User: The target is an FCD domain-containing protein from Limosilactobacillus.

Target sequence: MTMNEIINFHGGHYRISLLKSIYRVRNQIEADIIRLAAGRHDEEGLRQAKYALARMANAETEKDRSAEYFNFIHALAMASENDVYPLLVNNFKPIYLTLGRWTCENMRSADFQREGQHLLDLVSAGQAEAAVQDNVNLIRKNYQLLSGQDDLELG

Starting binder: MNWDDLSPREKKLLKLSAVAMKAADRVLDGDDEEDDDELDEFFDDADDELSPDELKKYFERLINA

Folding the sequences together gives this model.
Amino acid sequence: MTMNEIINFHGGHYRISLLKSIYRVRNQIEADIIRLAAGRHDEEGLRQAKYALARMANAETEKDRSAEYFNFIHALAMASENDVYPLLVNNFKPIYLTLGRWTCENMRSADFQREGQHLLDLVSAGQAEAAVQDNVNLIRKNYQLLSGQDDLELG
Amino acid sequence: MNWDDLSPREKKLLKLSAVAMKAADRVLDGDDEEDDDELDEFFDDADDELSPDELKKYFERLINA
Repeated sequence: MTMNEIINFHGGHYRISLLKSIYRVRNQIEADIIRLAAGRHDEEGLRQAKYALARMANAETEKDRSAEYFNFIHALAMASENDVYPLLVNNFKPIYLTLGRWTCENMRSADFQREGQHLLDLVSAGQAEAAVQDNVNLIRKNYQLLSGQDDLELG
Repeated sequence: MNWDDLSPREKKLLKLSAVAMKAADRVLDGDDEEDDDELDEFFDDADDELSPDELKKYFERLINA
């Protein structure tokens, strides 16, 4: 059973509110992670994030590609140097894997990888607020890709 | 990492993530007749869904997993 099956069960409307809530929570967690990671310049965490993007580019299945996207987010959480954020990301792992798989099924892998690389470039350059805004835009695009709606309010 | 060391922001994010996971589990466990309005209300009332003690137990489960 997948989140896509959940979203579509009652004609999609029933599950859209769940999807919105999930993306809102993700945005708050990821914005904190990104801001901290951009400010910390933790070389090990950023290196692991780069490795995850490389593995994502070389992954042969949507499942493996989604797992590497999760590893990318987790590496950014480690780069924040605040152990709360990897804990939160791990708690959300099933959601990350499900949404990532759906994204990979509905988006070209090169586009998905390019988006991750652009975000990492901003974080690595220490451009915290630009990186946060870039991720907000990515979350909105992902929500629209999966829901067909443009009504996600992220604050 | 200790519960008492978490900032108010960190506790809020923990609560929101716990509520989101609980809502997802309710839907996946075959409660297919659940109303969308109930799900929206569930997230809107997140502060009412978990007591401080329940949230602390959730946190302790996560750090021991």

Expert: All structures and effects here are computed, with predicted complexes judged at their interface, rather than measured.

User: Binder Phe59 and Leu62 touch target Leu87, and Leu62 also meets target Asn91. Is p.Phe59Val with p.Leu62Val predicted to make the binder stickier?

Expert: No, it is predicted to be far less sticky, with no reliable pose. Two shorter side chains may leave target Leu87 uncovered. The starting design remains the running best.

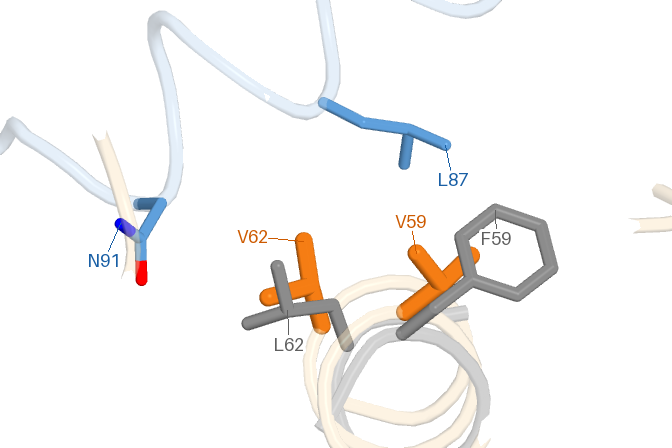
Mutations p.Phe59Val and p.Leu62Val near target Leu87 and Asn91, with old side chains gray, new ones orange and target residues blue. Here and below, any dashes link polar atoms that lie close in one sampled model; the discussion ignores those that don't recur across predictions.

User: Binder Met21 touches target Phe92, Pro94 and Ile95, Ala24 grazes target Leu18, and Glu33 has no steady partner. Quick sanity check on p.Met21Ile, p.Ala24Val and p.Glu33Gly: gain, loss, or wash?

Expert: A predicted wash, so none is kept. Val24 packs against target Leu18, but Ile21 retains only Phe92, and Gly33 just brushes Arg15. Packing gained and lost may cancel.

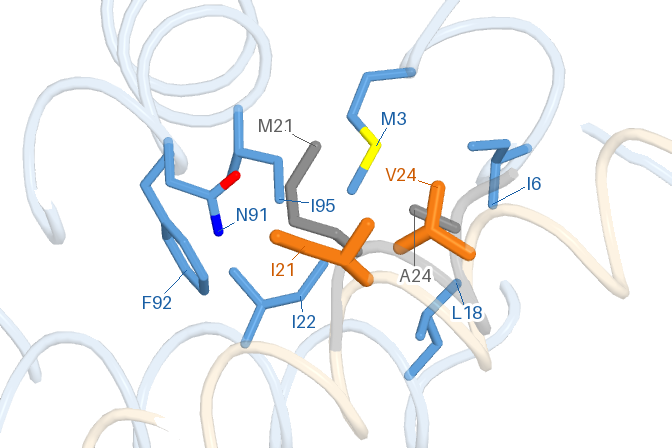
Mutations p.Met21Ile and p.Ala24Val near target Leu18, Phe92 and Ile95.

User: Binder Glu10 hydrogen-bonds to target Asn82 and touches Val84. Binder Asp32 skims target Phe9, His10 and Arg15, while binder Leu62 meets target Leu87 and Asn91. Would swapping the running best for the p.Glu10Asp, p.Asp32Trp, p.Leu62Ile mutant improve our hit?

Expert: No, a large predicted setback, without a dependable pose. Aspartate may be too short to reach target Asn82, though the three effects cannot be separated.

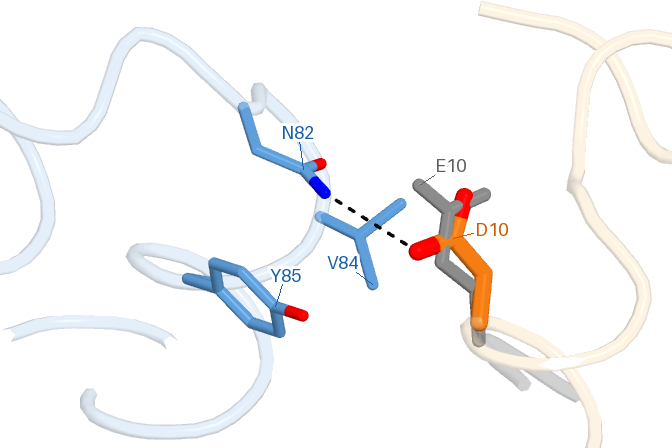
Mutation p.Glu10Asp near target Asn82, Val84 and Tyr85.

User: Binder Met21 lies against target Phe92, Pro94 and Ile95, and binder Val27 against target Ile6 and Arg15. Are p.Met21Phe and p.Val27Leu likely to add stickiness?

Expert: No, the prediction is less sticky. Leu27 trades target Ile6 for Leu18, and Phe21 only grazes target Asn91 and Ile95. A rigid ring may fit this patch less well than flexible methionine.

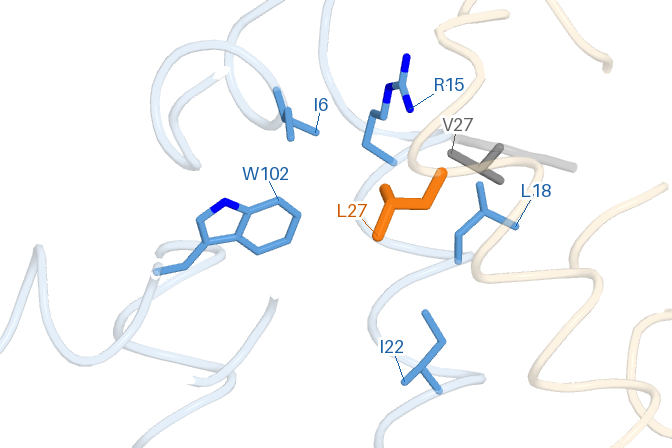
Mutation p.Val27Leu near target Ile6, Arg15 and Leu18, with the old binder overlaid on the new pose.

User: Binder Leu14 packs against target Leu88, and binder Leu39 brushes target Ser17. Gain, loss, or wash for p.Leu14Arg with p.Leu39His?

Expert: A large predicted loss, with no trustworthy pose. Putting a charge against greasy target Leu88 is a plausible cause, though His39 may contribute.

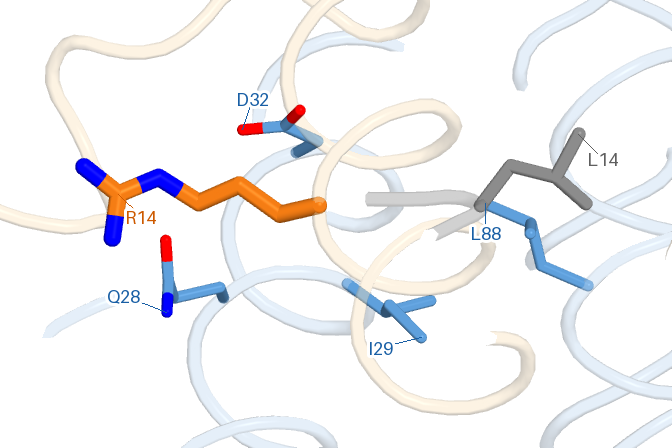
Mutation p.Leu14Arg near target Ile29 and Leu88, with the mutant overlaid on the earlier pose.

User: Binder Lys15 has no steady contact, Ala20 touches target Phe92, and Phe43 touches target Leu18 and Ser21. Would p.Lys15Leu, p.Ala20Val and p.Phe43Tyr improve our hit?

Expert: Yes, a predicted improvement, and this becomes the running best. Val20 reaches target Ser21, Ile22 and Val25 as well as Phe92. Tyr43 shifts onto target Arg24 and Gln28, hydrogen-bonding to the latter, while Leu15 stays unengaged. Fuller packing and the new hydroxyl may both help, but neither is tested alone.

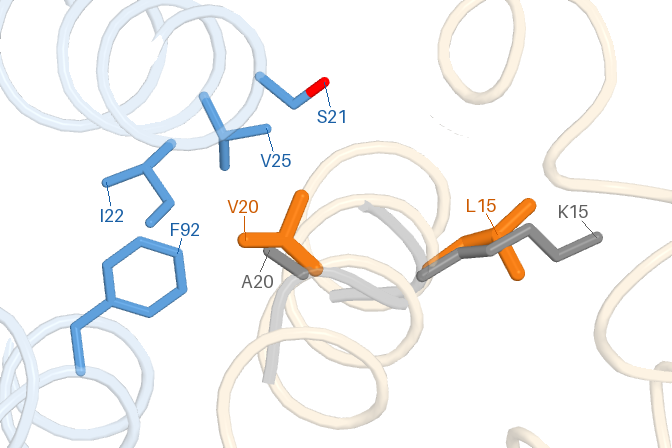
Mutations p.Ala20Val and p.Lys15Leu, with target Ser21, Ile22, Val25 and Phe92.

User: In this running best, neither binder Leu28 nor Glu34 holds a steady contact. Are p.Leu28Glu and p.Glu34Leu likely to make it stickier?

Expert: Yes, it is predicted to be stickier, and both carry forward. Glu28 rests against target Met1, and the Leu34 backbone hydrogen-bonds to target Arg15, while binder Asp36 loses its salt bridge to that arginine. A backbone bond needs no leucine, so the benefit may come from loop repositioning.

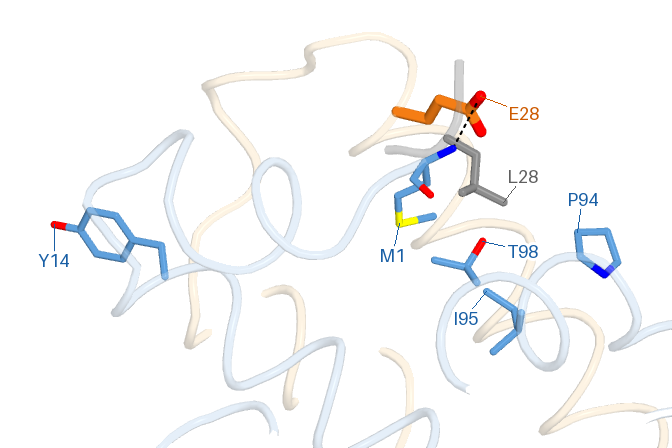
Mutation p.Leu28Glu near target Met1, Pro94 and Ile95.

User: Binder Glu10 bonds to target Asn82, Leu39 touches target Arg15, Ser17 and Leu18, and Asp40 hydrogen-bonds to target Ser17. Quick check on p.Glu10Lys, p.Leu39Trp and p.Asp40Tyr: gain, loss, or wash?

Expert: A large predicted loss. Lys10 touches target Val84 and Tyr85 without the Asn82 bond, Trp39 drops Arg15, and Tyr40 finds no steady partner. Binder Leu13 also leaves target Tyr85 and Leu88, suggesting that the disruption spreads beyond the lost hydrogen bonds.

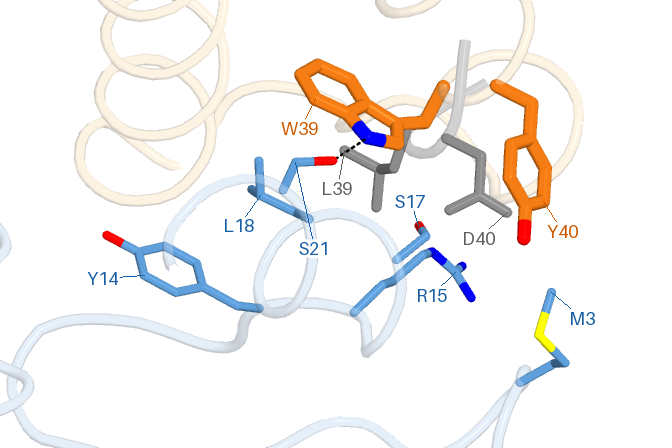
Mutations p.Leu39Trp and p.Asp40Tyr near target Arg15, Ser17 and Leu18.

User: Binder Leu39 sits against target Arg15, Ser17 and Leu18, while Glu60 has no steady contact. Would switching to p.Leu39Ile with p.Glu60Asp be an improvement?

Expert: No, a lateral change in the predictions, and it is not kept. Ile39 retains target Ser17 and Leu18, apparently enough for a similar fit, and Asp60 stays unengaged. Binder Asp40 loses its hydrogen bond at little evident cost.

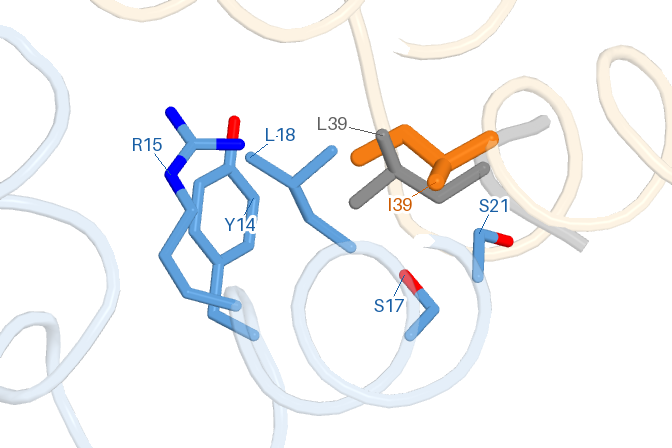
Mutation p.Leu39Ile near target Arg15, Ser17 and Leu18.

User: Binder Asp32 grazes target Arg15. Binder Tyr43 touches target Ser21, Arg24 and Val25 and bonds to Gln28, while binder Phe59 covers target Leu87. Are p.Asp32Gln, p.Tyr43Arg and p.Phe59His likely to add stickiness?

Expert: No, the mutant is predicted to be far less sticky. None of the new residues holds a steady contact. Arg43 may be repelled by target Arg24, and polar histidine probably suits Leu87 poorly.

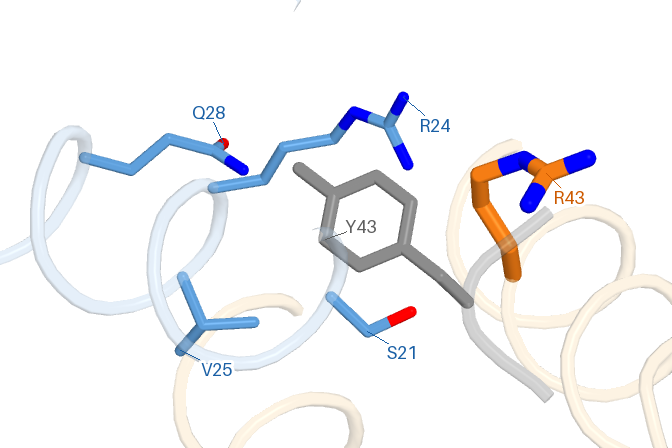
Mutation p.Tyr43Arg near target Ser21, Arg24, Val25 and Gln28.

User: Binder Glu10 bonds to target Asn82, Glu28 touches target Met1, and the Leu34 backbone bonds to target Arg15. Gain, loss, or wash for p.Glu10Asp, p.Glu28Arg and p.Leu34Ile?

Expert: A large predicted loss, with no convincing pose. Both mutants carrying Asp10 behave this way, which suggests that glutamate's reach matters, although each has other mutations.

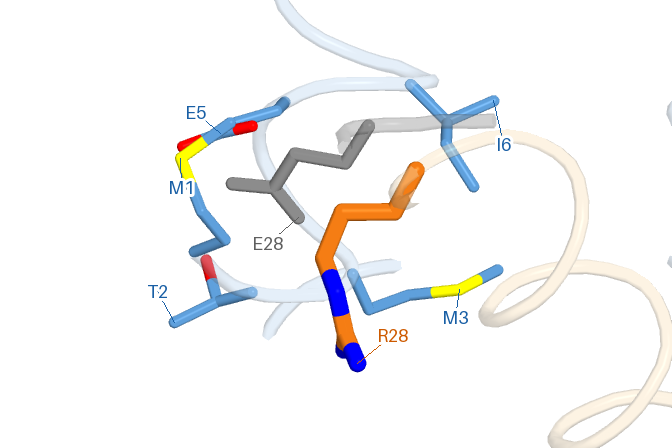
Mutation p.Glu28Arg near target Met1, Glu5 and Ile6.

User: Binder Ser17 touches target Phe92, and Gly30 has no steady partner. Would p.Ser17Leu with p.Gly30Asp improve our hit?

Expert: No, a predicted setback. Leu17 adds target Leu88 and Asp30 adds nothing, while binder Val20 loses target Phe92 and binder Asp44 loses its salt bridge to target Arg24. The extra bulk may nudge the binder out of position.

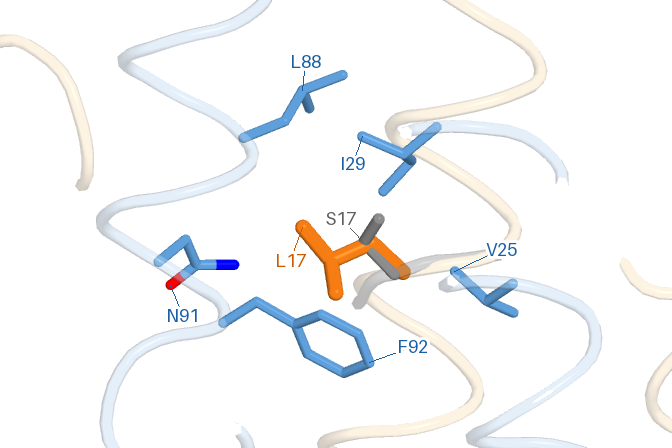
Mutation p.Ser17Leu near target Leu88, Asn91 and Phe92.

User: Besides binder Ser17 on target Phe92, binder Asp32 and Asp35 skim target Arg15 and Tyr14, respectively. Are p.Ser17Met, p.Asp32Val and p.Asp35Tyr likely to make it stickier?

Expert: No, less sticky by prediction. Met17 reaches target Leu88, Asn91 and Phe92, but binder Tyr58 loses its packing against Asn91, hinting at crowding. Val32 and Tyr35 make only glancing contacts.

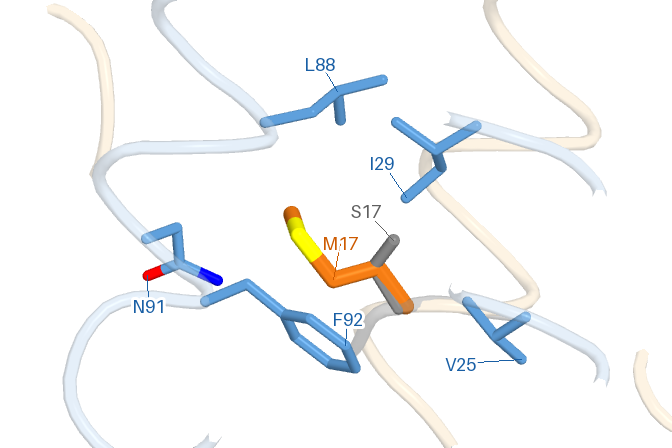
Mutation p.Ser17Met near target Leu88, Asn91 and Phe92.

User: Binder Asp31 brushes target Arg15, and Asp48 has no steady contact. Quick check on p.Asp31Glu with p.Asp48Glu: gain, loss, or wash?

Expert: A predicted loss. Neither glutamate engages, and polar links to target Ser17, Arg24 and Gln28 disappear elsewhere. The local contacts do not explain why.

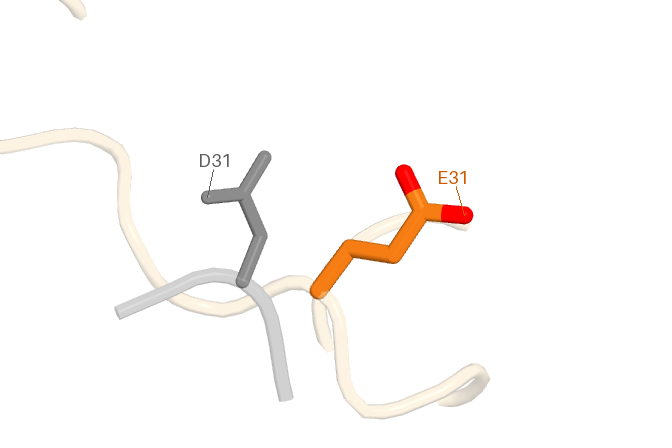
Mutation p.Asp31Glu, with no target residue close enough to draw.

User: Binder Leu13 touches target Gln28, Ile29, Tyr85 and Leu88. Binder Ser17 meets target Phe92, and binder Glu28 meets target Met1. Would p.Leu13Met, p.Ser17Tyr and p.Glu28Met improve our hit?

Expert: No, a large predicted setback. Tyr17 gains target Leu88 and a hydrogen bond to Asn91, and Met28 adds target Ile6. However, binder Met13 and Leu14 both lose Leu88, perhaps displaced by the bulky ring.

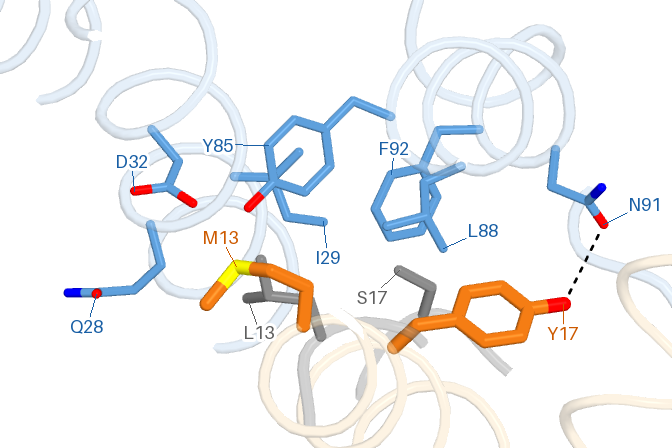
Mutations p.Leu13Met and p.Ser17Tyr near target Tyr85, Leu88, Asn91 and Phe92.

User: Binder Ala24 touches target Leu18, Tyr58 packs against and hydrogen-bonds to target Asn91, and Leu62 meets target Leu87 and Asn91. Are p.Ala24Ile, p.Tyr58Phe and p.Leu62Ile likely to add stickiness?

Expert: Yes, the mutant is predicted to be stickier and becomes the running best. Ile24 spans target Met1, Leu18, Ile22 and Ile95, while Phe58 and Ile62 touch just Asn91. Filling that hydrophobic patch may outweigh the lost Tyr58 and Tyr43 hydrogen bonds and reduced cover of target Leu87, though Ile24 is not tested alone.

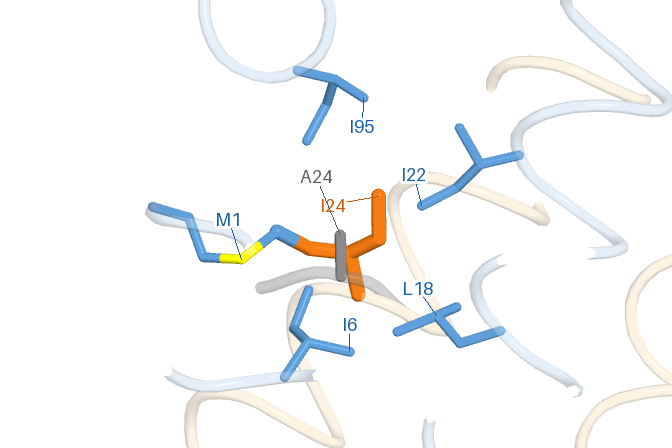
Mutation p.Ala24Ile near target Met1, Leu18, Ile22 and Ile95.

User: Which design is best overall?

Expert: That last mutant, predicted to be far better than the start, with a confidently modelled interface. It carries p.Lys15Leu, p.Ala20Val, p.Ala24Ile, p.Leu28Glu, p.Glu34Leu, p.Phe43Tyr, p.Tyr58Phe and p.Leu62Ile.

Final binder: MNWDDLSPREKKLLLLSAVVMKAIDRVEDGDDELDDDELDEFYDDADDELSPDELKKFFERIINA

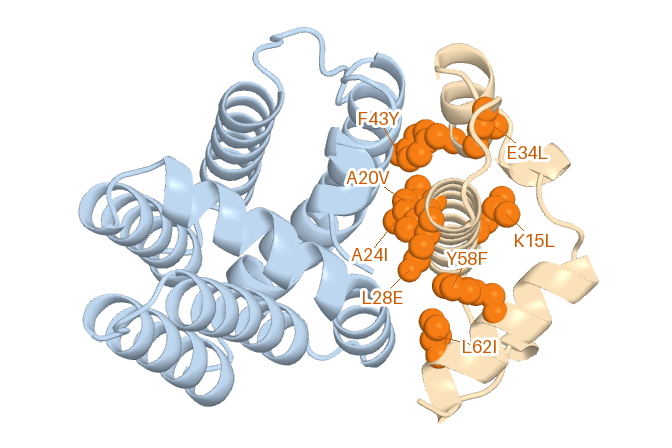
The whole final complex, with the target pale blue, the binder pale orange and side chains that differ from the start as orange spheres.

User: What does this target want from a binder?

Expert: The predictions favor a hydrophobic face on the binder's first helix: Leu13 and Leu14 against target Leu88, Met21 against Phe92, and branched Val20 and Ile24 over Leu18, Ile22, Val25 and Ile95. Around it, they favor binder Arg9 pairing with target Gln28 and Asp32, binder Glu10 reaching target Asn82, and binder Asp44 bridging to target Arg24. An aromatic at binder 43 covers target Arg24 and Val25, and nonpolar residues at binder 58 and 62 meet target Asn91.

They disfavor bulk at binder 17, a shortened or positive residue at 10, arginine at 14 or 43, and valines at both 59 and 62. Since these mutations all come in groups, each individual preference remains an inference.